The starting design is a nanobody (VHH) that sits against the glutaredoxin domain of mouse glutaredoxin domain-containing cysteine-rich protein 1, meeting it with CDR2, CDR3 and part of the framework.

Target sequence: LQQPSADLEFDRVVIYTTCLRVVRTTFERCELVRKIFQNHRVKFEEKNIALNGDYGKELDERCRRVSEAPSLPVVFIDGHYLGGAEKILSMNESGELQDLLTKIERVQ

Starting nanobody: EVQLVESGGGLVQPGRSLTLSCAASGFTFSEYIMGWYRQAPGKQRELVAAINDGGTQYADSVKGRFTISRDNAKNSIYLQMNSLRPEDTALYYCAAFDKTGILSYWGQGTQVTVSS

Modelled complex:
Amino acid sequence: LQQPSADLEFDRVVIYTTCLRVVRTTFERCELVRKIFQNHRVKFEEKNIALNGDYGKELDERCRRVSEAPSLPVVFIDGHYLGGAEKILSMNESGELQDLLTKIERVQ
Amino acid sequence: EVQLVESGGGLVQPGRSLTLSCAASGFTFSEYIMGWYRQAPGKQRELVAAINDGGTQYADSVKGRFTISRDNAKNSIYLQMNSLRPEDTALYYCAAFDKTGILSYWGQGTQVTVSS
């Protein structure tokens, strides 16, 4: 498994997104996930694949290793694939996301 | 083999207009989302405008002044820049994104300098 080093993503939330509003459904899904993490008041890193082609290649490789399509948005926590918008929404509604985020650095 | 070639940059006075062009080759142009980025020295890259079959988008800083357009028959996009300001000074890049929004191709850029 070729992942960023554990120190780079340890206890971190990384979200791959797009800023392209012309891809309307995808953009809206990215916005939903961003708002969910903002509401939990945790720090997260956003990698905008429309601004840096290396992020797109990185995402494709990371998703392929877990046999998932790189369907934006995609969330990684602690260096591990978590899922996209549907997964995040489900975990948020069940309370599982809150539990997973207990160790993540908070935003003041 | 893929090429995105920007042109039309130059030195212009504030308040004037300029049209940038980008000619594309080496891919099926009509299947891609196209856009313009700019980057000024010491600043982060900014998405200025993008266009697909369903619409356009613009950065807030250029709305009402810039217009992106697309000609699939000529495999080209354009950026009409009106009411230019010194803050518009930057290297302007043409970009192509696949249908999911992933950046696929990027041009060399054309310089726009707005100065008295």

Numbering is sequential along each chain and follows no antibody scheme. In CDR2, Gln57 hydrogen-bonds to the backbone of a target loop at Cys19, Arg21 and Val22, with binder Asn52 and Tyr58 bonding alongside. In CDR3, Phe97 lies against target Leu20 and Ala50, while Ile102 and Leu103 cover the target's largely helical stretch from Ile49 to Gly56. Framework Tyr37 and Arg45 bond to the backbone of that stretch.

Each variant is built on and compared with the best design so far, the incumbent. All structures and binding effects are computed estimates that await testing at the bench.

The binder with G54S is predicted to be a hit comparable to the starting design. Neither glycine nor serine at this CDR2 position keeps steady contact with the target, and a new contact between binder Ile33 and target Val22 brings no evident benefit.

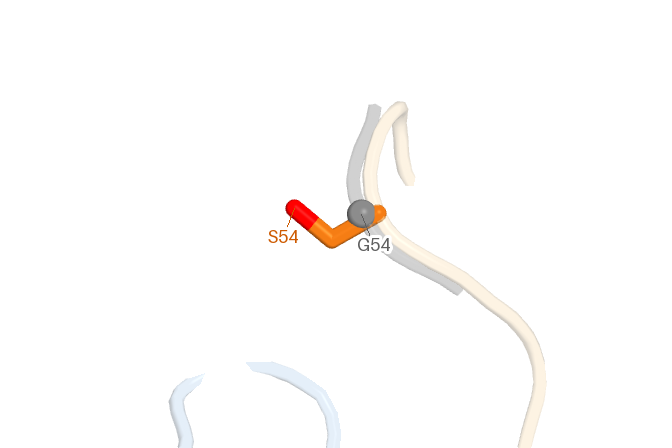
Close-up of G54S, with the old side chain gray and the new one orange; target residues, blue in close-ups, are too distant to appear here. These views use one predicted model apiece and draw its polar contacts as dashes; the discussion ignores those that don't recur across predictions.

Predicted binding after N52R probably deteriorates. Arginine keeps the asparagine's packing and backbone hydrogen bond with target Val22, but binder Tyr58 loses its bond to target Arg21. The longer side chain may shift how CDR2 meets the loop.

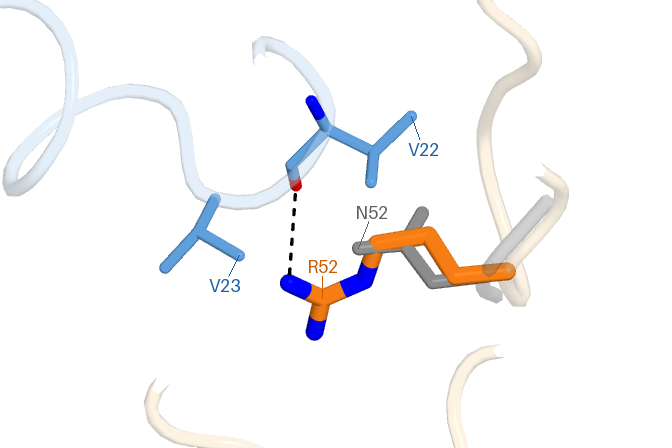
N52R beside target Val22 and Val23.

The modelled grip of the N52R/F97M/T100N variant neither tightens nor loosens. Arg52 again holds target Val22, Met97 retains target Leu20 but not Ala50, and Asn100, like the threonine before it, only skims the surface. Binder Arg45 and Tyr58 lose their hydrogen bonds without an evident net cost, and the starting design remains the incumbent.

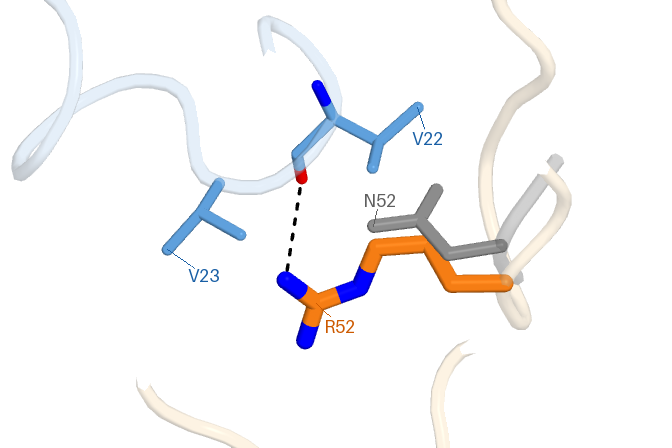
The N52R mutation of this variant, with target Val22 and Val23.

With Q57H, the binder is predicted to be a far weaker hit than the incumbent. It cannot be placed reliably on the target, so the histidine's contacts are unknown. Glutamine presents both a donor and an acceptor on a flexible arm, and a rigid ring plausibly cannot reproduce its bonds to the backbone of the target loop.

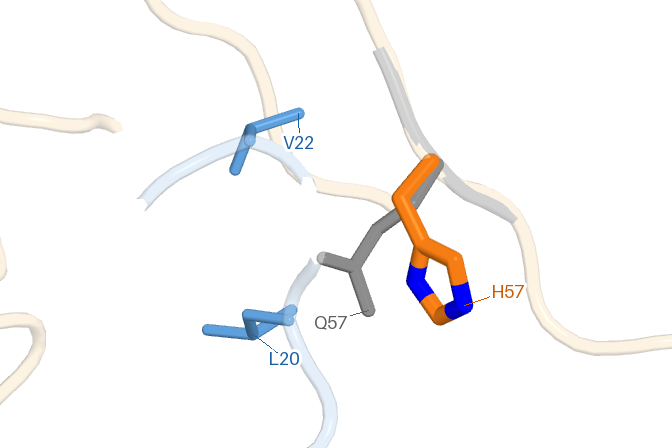
Q57H near target Leu20 and Val22, with the old binder laid onto the new pose.

Computed binding after N52D/G55V/F97H improves greatly, and this variant becomes the incumbent. Asp52 rests against target Val22 without the former hydrogen bond, Val55 only grazes that valine, and His97 takes over the phenylalanine's contacts with target Leu20 and Ala50. Elsewhere, binder Leu47, Ile102 and Trp106 gain contacts with target Leu20, Leu72 and Leu51, respectively, while binder Arg45 and Tyr58 lose their hydrogen bonds. Better burial of the target's leucines may explain the gain, but no single mutation can be credited.

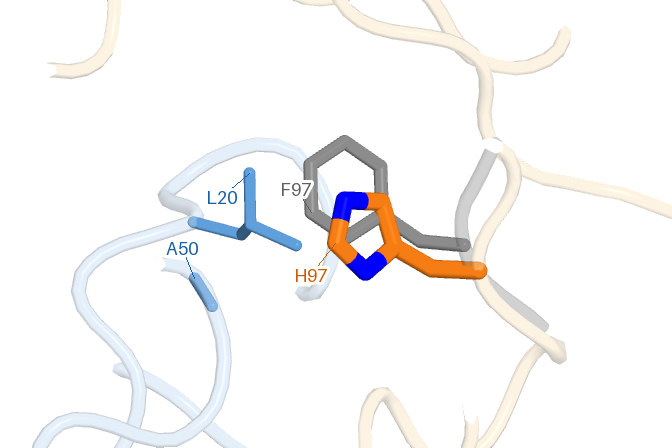
F97H beside target Leu20 and Ala50.

When G54S is made on this new incumbent, the predicted grip loosens sharply. Position 54 still has no lasting target contact. Binder Ile33 and Val55 gain packing around target Val22, but binder Ile102 loses target Gly56, Pro70 and Leu72. Glycine may allow a CDR2 conformation that matters in this background, which would explain why the same mutation is harmless in the starting design.

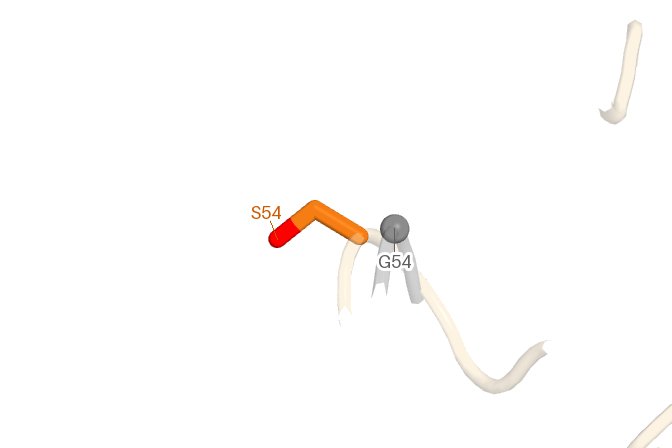
G54S, with no target residue near enough to be drawn.

The binder carrying D52E/H97L/T100N is a far weaker predicted hit than the incumbent. Glu52 still meets target Val22, Leu97 still meets target Leu20 and Ala50, and Asn100 stays peripheral. Binder Ile102, however, trades target Pro70 and Leu72 for Ile49, and binder Leu47 leaves target Leu20. These nonpolar losses may account for the decline, though the responsible mutation is not isolated.

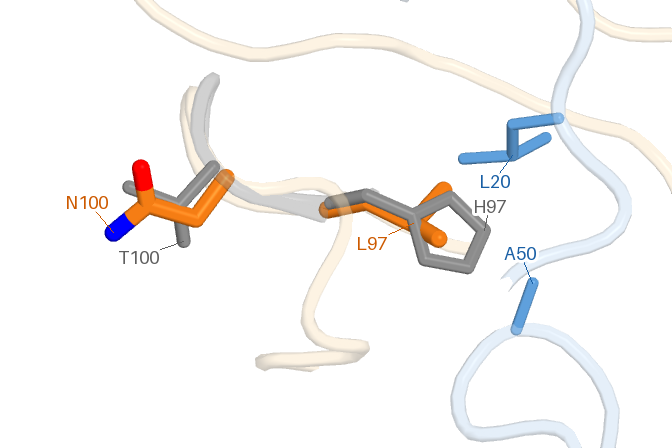
H97L/T100N, shown with target Leu20 and Ala50.

Modelled binding after D52M deteriorates severely. Methionine lies against target Val22 as aspartate does, and binder Tyr58 and His97 even gain hydrogen bonds. Against this, binder Tyr37 loses its packing with target Ala50, and binder Ile102 loses target Gly56 and Pro70. A long side chain at position 52 may unsettle distant parts of the interface.

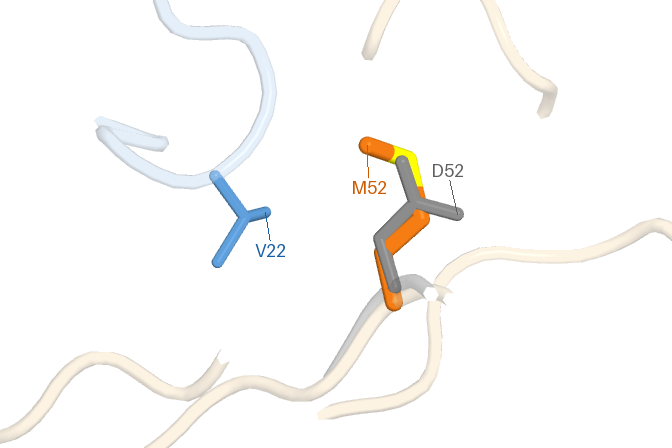
D52M beside target Val22.

The expected grip of the L103N variant is essentially unchanged. The incumbent's Leu103 only brushes target Gly56, and asparagine similarly brushes target Asp60, so little seems to depend on this side chain. Binder Arg45 regains its bond to the backbone of target Leu51, but the mutation is not carried forward.

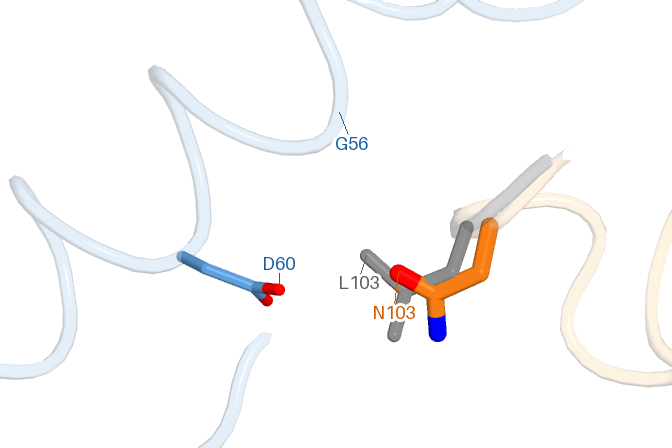
L103N near target Gly56 and Asp60.

The binder with D52L is predicted to be a slightly stronger hit, and it becomes the incumbent. Leucine keeps the contact with target Val22, while binder Ile33 gains target Leu20 and Val23. Since methionine fares badly here, hydrophobicity alone is not the explanation. Leucine may suit the site because it keeps the compact, branched shape of aspartate while offering the valine a nonpolar partner.

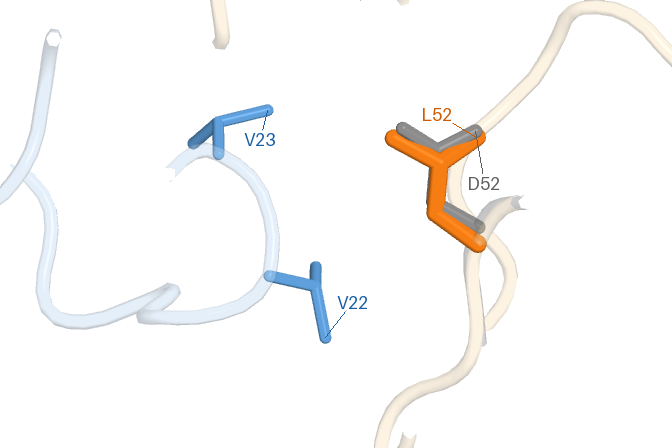
D52L beside target Val22 and Val23.

After K99R, predicted binding deteriorates greatly. Lysine and arginine alike make only glancing contact with target Val23 from CDR3, so the local contacts do not explain the result. Elsewhere, hydrogen bonds appear, but binder Ile33, Tyr37 and Ile102 lose packing with target Val23, Ala50 and Pro70, respectively. As with D52M, added bonds apparently fail to make up for lost packing.

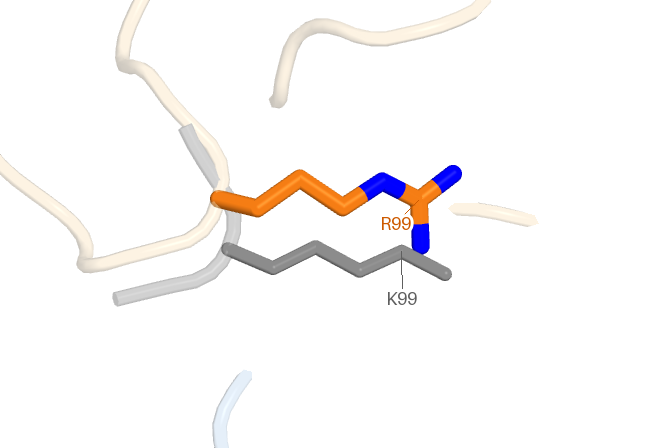
K99R, with no target residue close enough to be shown.

The computed grip of the I102N variant loosens a great deal. Isoleucine spans target Gly56, Pro70 and Leu72, whereas asparagine settles against target Ile49 alone. Framework Tyr37 and Trp106 also lose packing with target Ala50 and Leu51. A polar amide is costly to remove from water and is probably a poor match for this nonpolar patch.

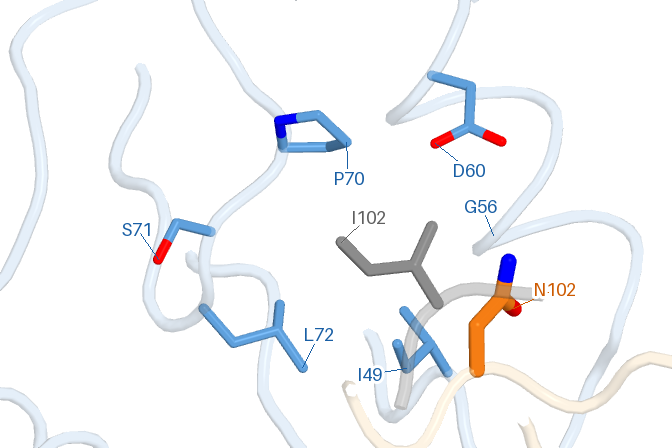
I102N among target Ile49, Gly56, Asp60, Pro70, Ser71 and Leu72.

The binder with A50F/Q57Y/S104H is expected to be a far weaker hit than the incumbent. No trustworthy arrangement of the complex emerges, leaving only the old contacts to interpret. Binder Ala50 lies against target Val22, Gln57 bonds to the backbone of target Cys19 and Arg21, and Ser104 scarcely reaches target Gly53. The new aromatic rings may crowd the target loop and displace those bonds, although the mutations' effects cannot be separated.

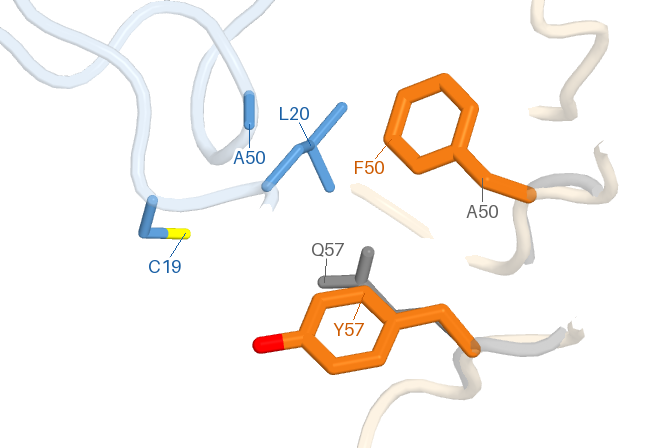
A50F/Q57Y near target Cys19, Leu20 and Ala50, with the old binder superimposed on the new pose.

Predicted binding after T56W/Q57Y/G101I falls steeply. Trp56, like threonine, stays at the margin of target Val22. Tyr57 leans on target Arg21 but makes none of the glutamine's backbone bonds. Ile101 reaches target Thr18, Val23 and Thr26, whereas glycine only skirts target Ile49 and Leu72. Given Q57H, losing the glutamine is the likeliest cause, and it could mask the effects of the other mutations.

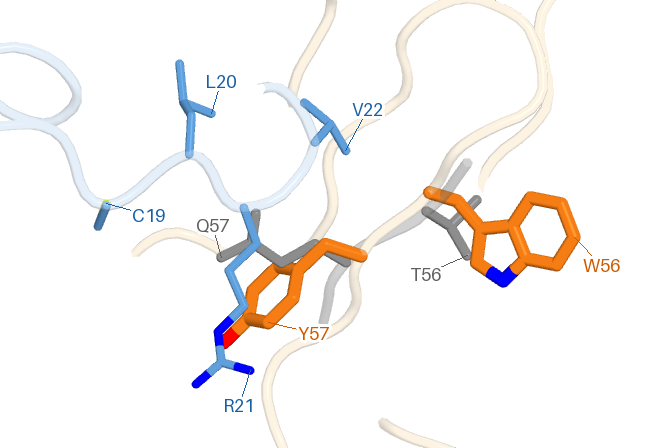
T56W/Q57Y along target Cys19, Leu20, Arg21 and Val22.

The modelled grip of the G101L variant tightens, and the mutation is kept. Where glycine offers no side chain, leucine nestles against target Thr18, Val23, Thr26 and Leu72, apparently filling a vacant, largely nonpolar space. Binder Gln57 also regains its bond to the backbone of target Val22, although binder Ile33 gives up target Leu20.

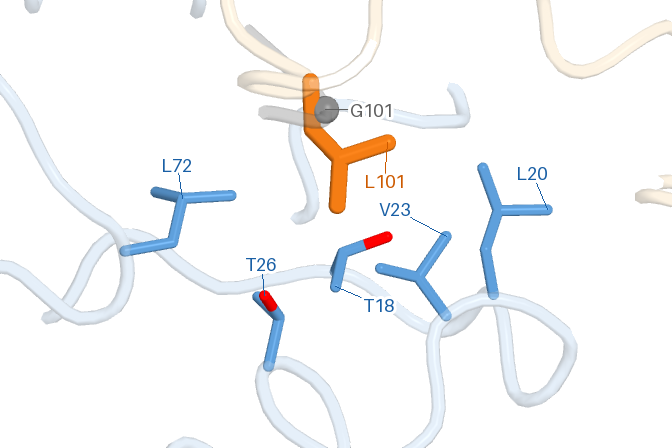
G101L among target Thr18, Leu20, Val23, Thr26 and Leu72.

This last variant is the best design overall and differs from the start by N52L/G55V/F97H/G101L. It is predicted to bind far better than the starting nanobody, and its interface is modelled with confidence.

Final nanobody: EVQLVESGGGLVQPGRSLTLSCAASGFTFSEYIMGWYRQAPGKQRELVAAILDGVTQYADSVKGRFTISRDNAKNSIYLQMNSLRPEDTALYYCAAHDKTLILSYWGQGTQVTVSS

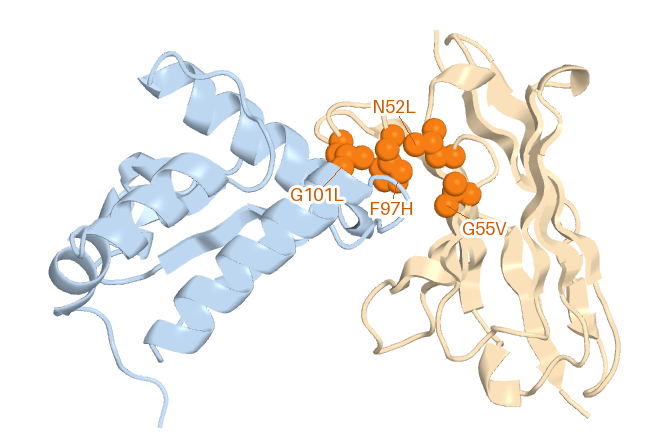
The whole final complex, with the target pale blue, the binder pale orange and the side chains that differ from the start as orange spheres.

Against this target, the predictions favor a polar anchor surrounded by well-fitted nonpolar contacts. The anchor is binder Gln57, bonded to the backbone of target Cys19, Arg21 and Val22. Nearby, a compact, branched side chain at binder position 52, with leucine slightly preferred to aspartate, joins binder Ala50 against target Val22. In CDR3, they favor aliphatic side chains at 101 and 102, the former facing target Thr18, Val23 and Thr26, the latter target Gly56 and Pro70, and both sharing target Leu72. Binder His97 bridges target Leu20 and Ala50, although its own contribution, like that of binder Val55, is never isolated. Binder Ile33, Tyr37, Leu47 and Trp106 complete the packing.

The predictions argue against rings at binder position 57, long side chains at 52, a polar residue at 102, arginine at 99 and, once the surrounding CDR2 has changed, serine in place of Gly54. More generally, they disfavor mutations that add hydrogen bonds at the expense of nonpolar packing, especially those that draw binder Ile102 away from target Pro70 and its neighbors.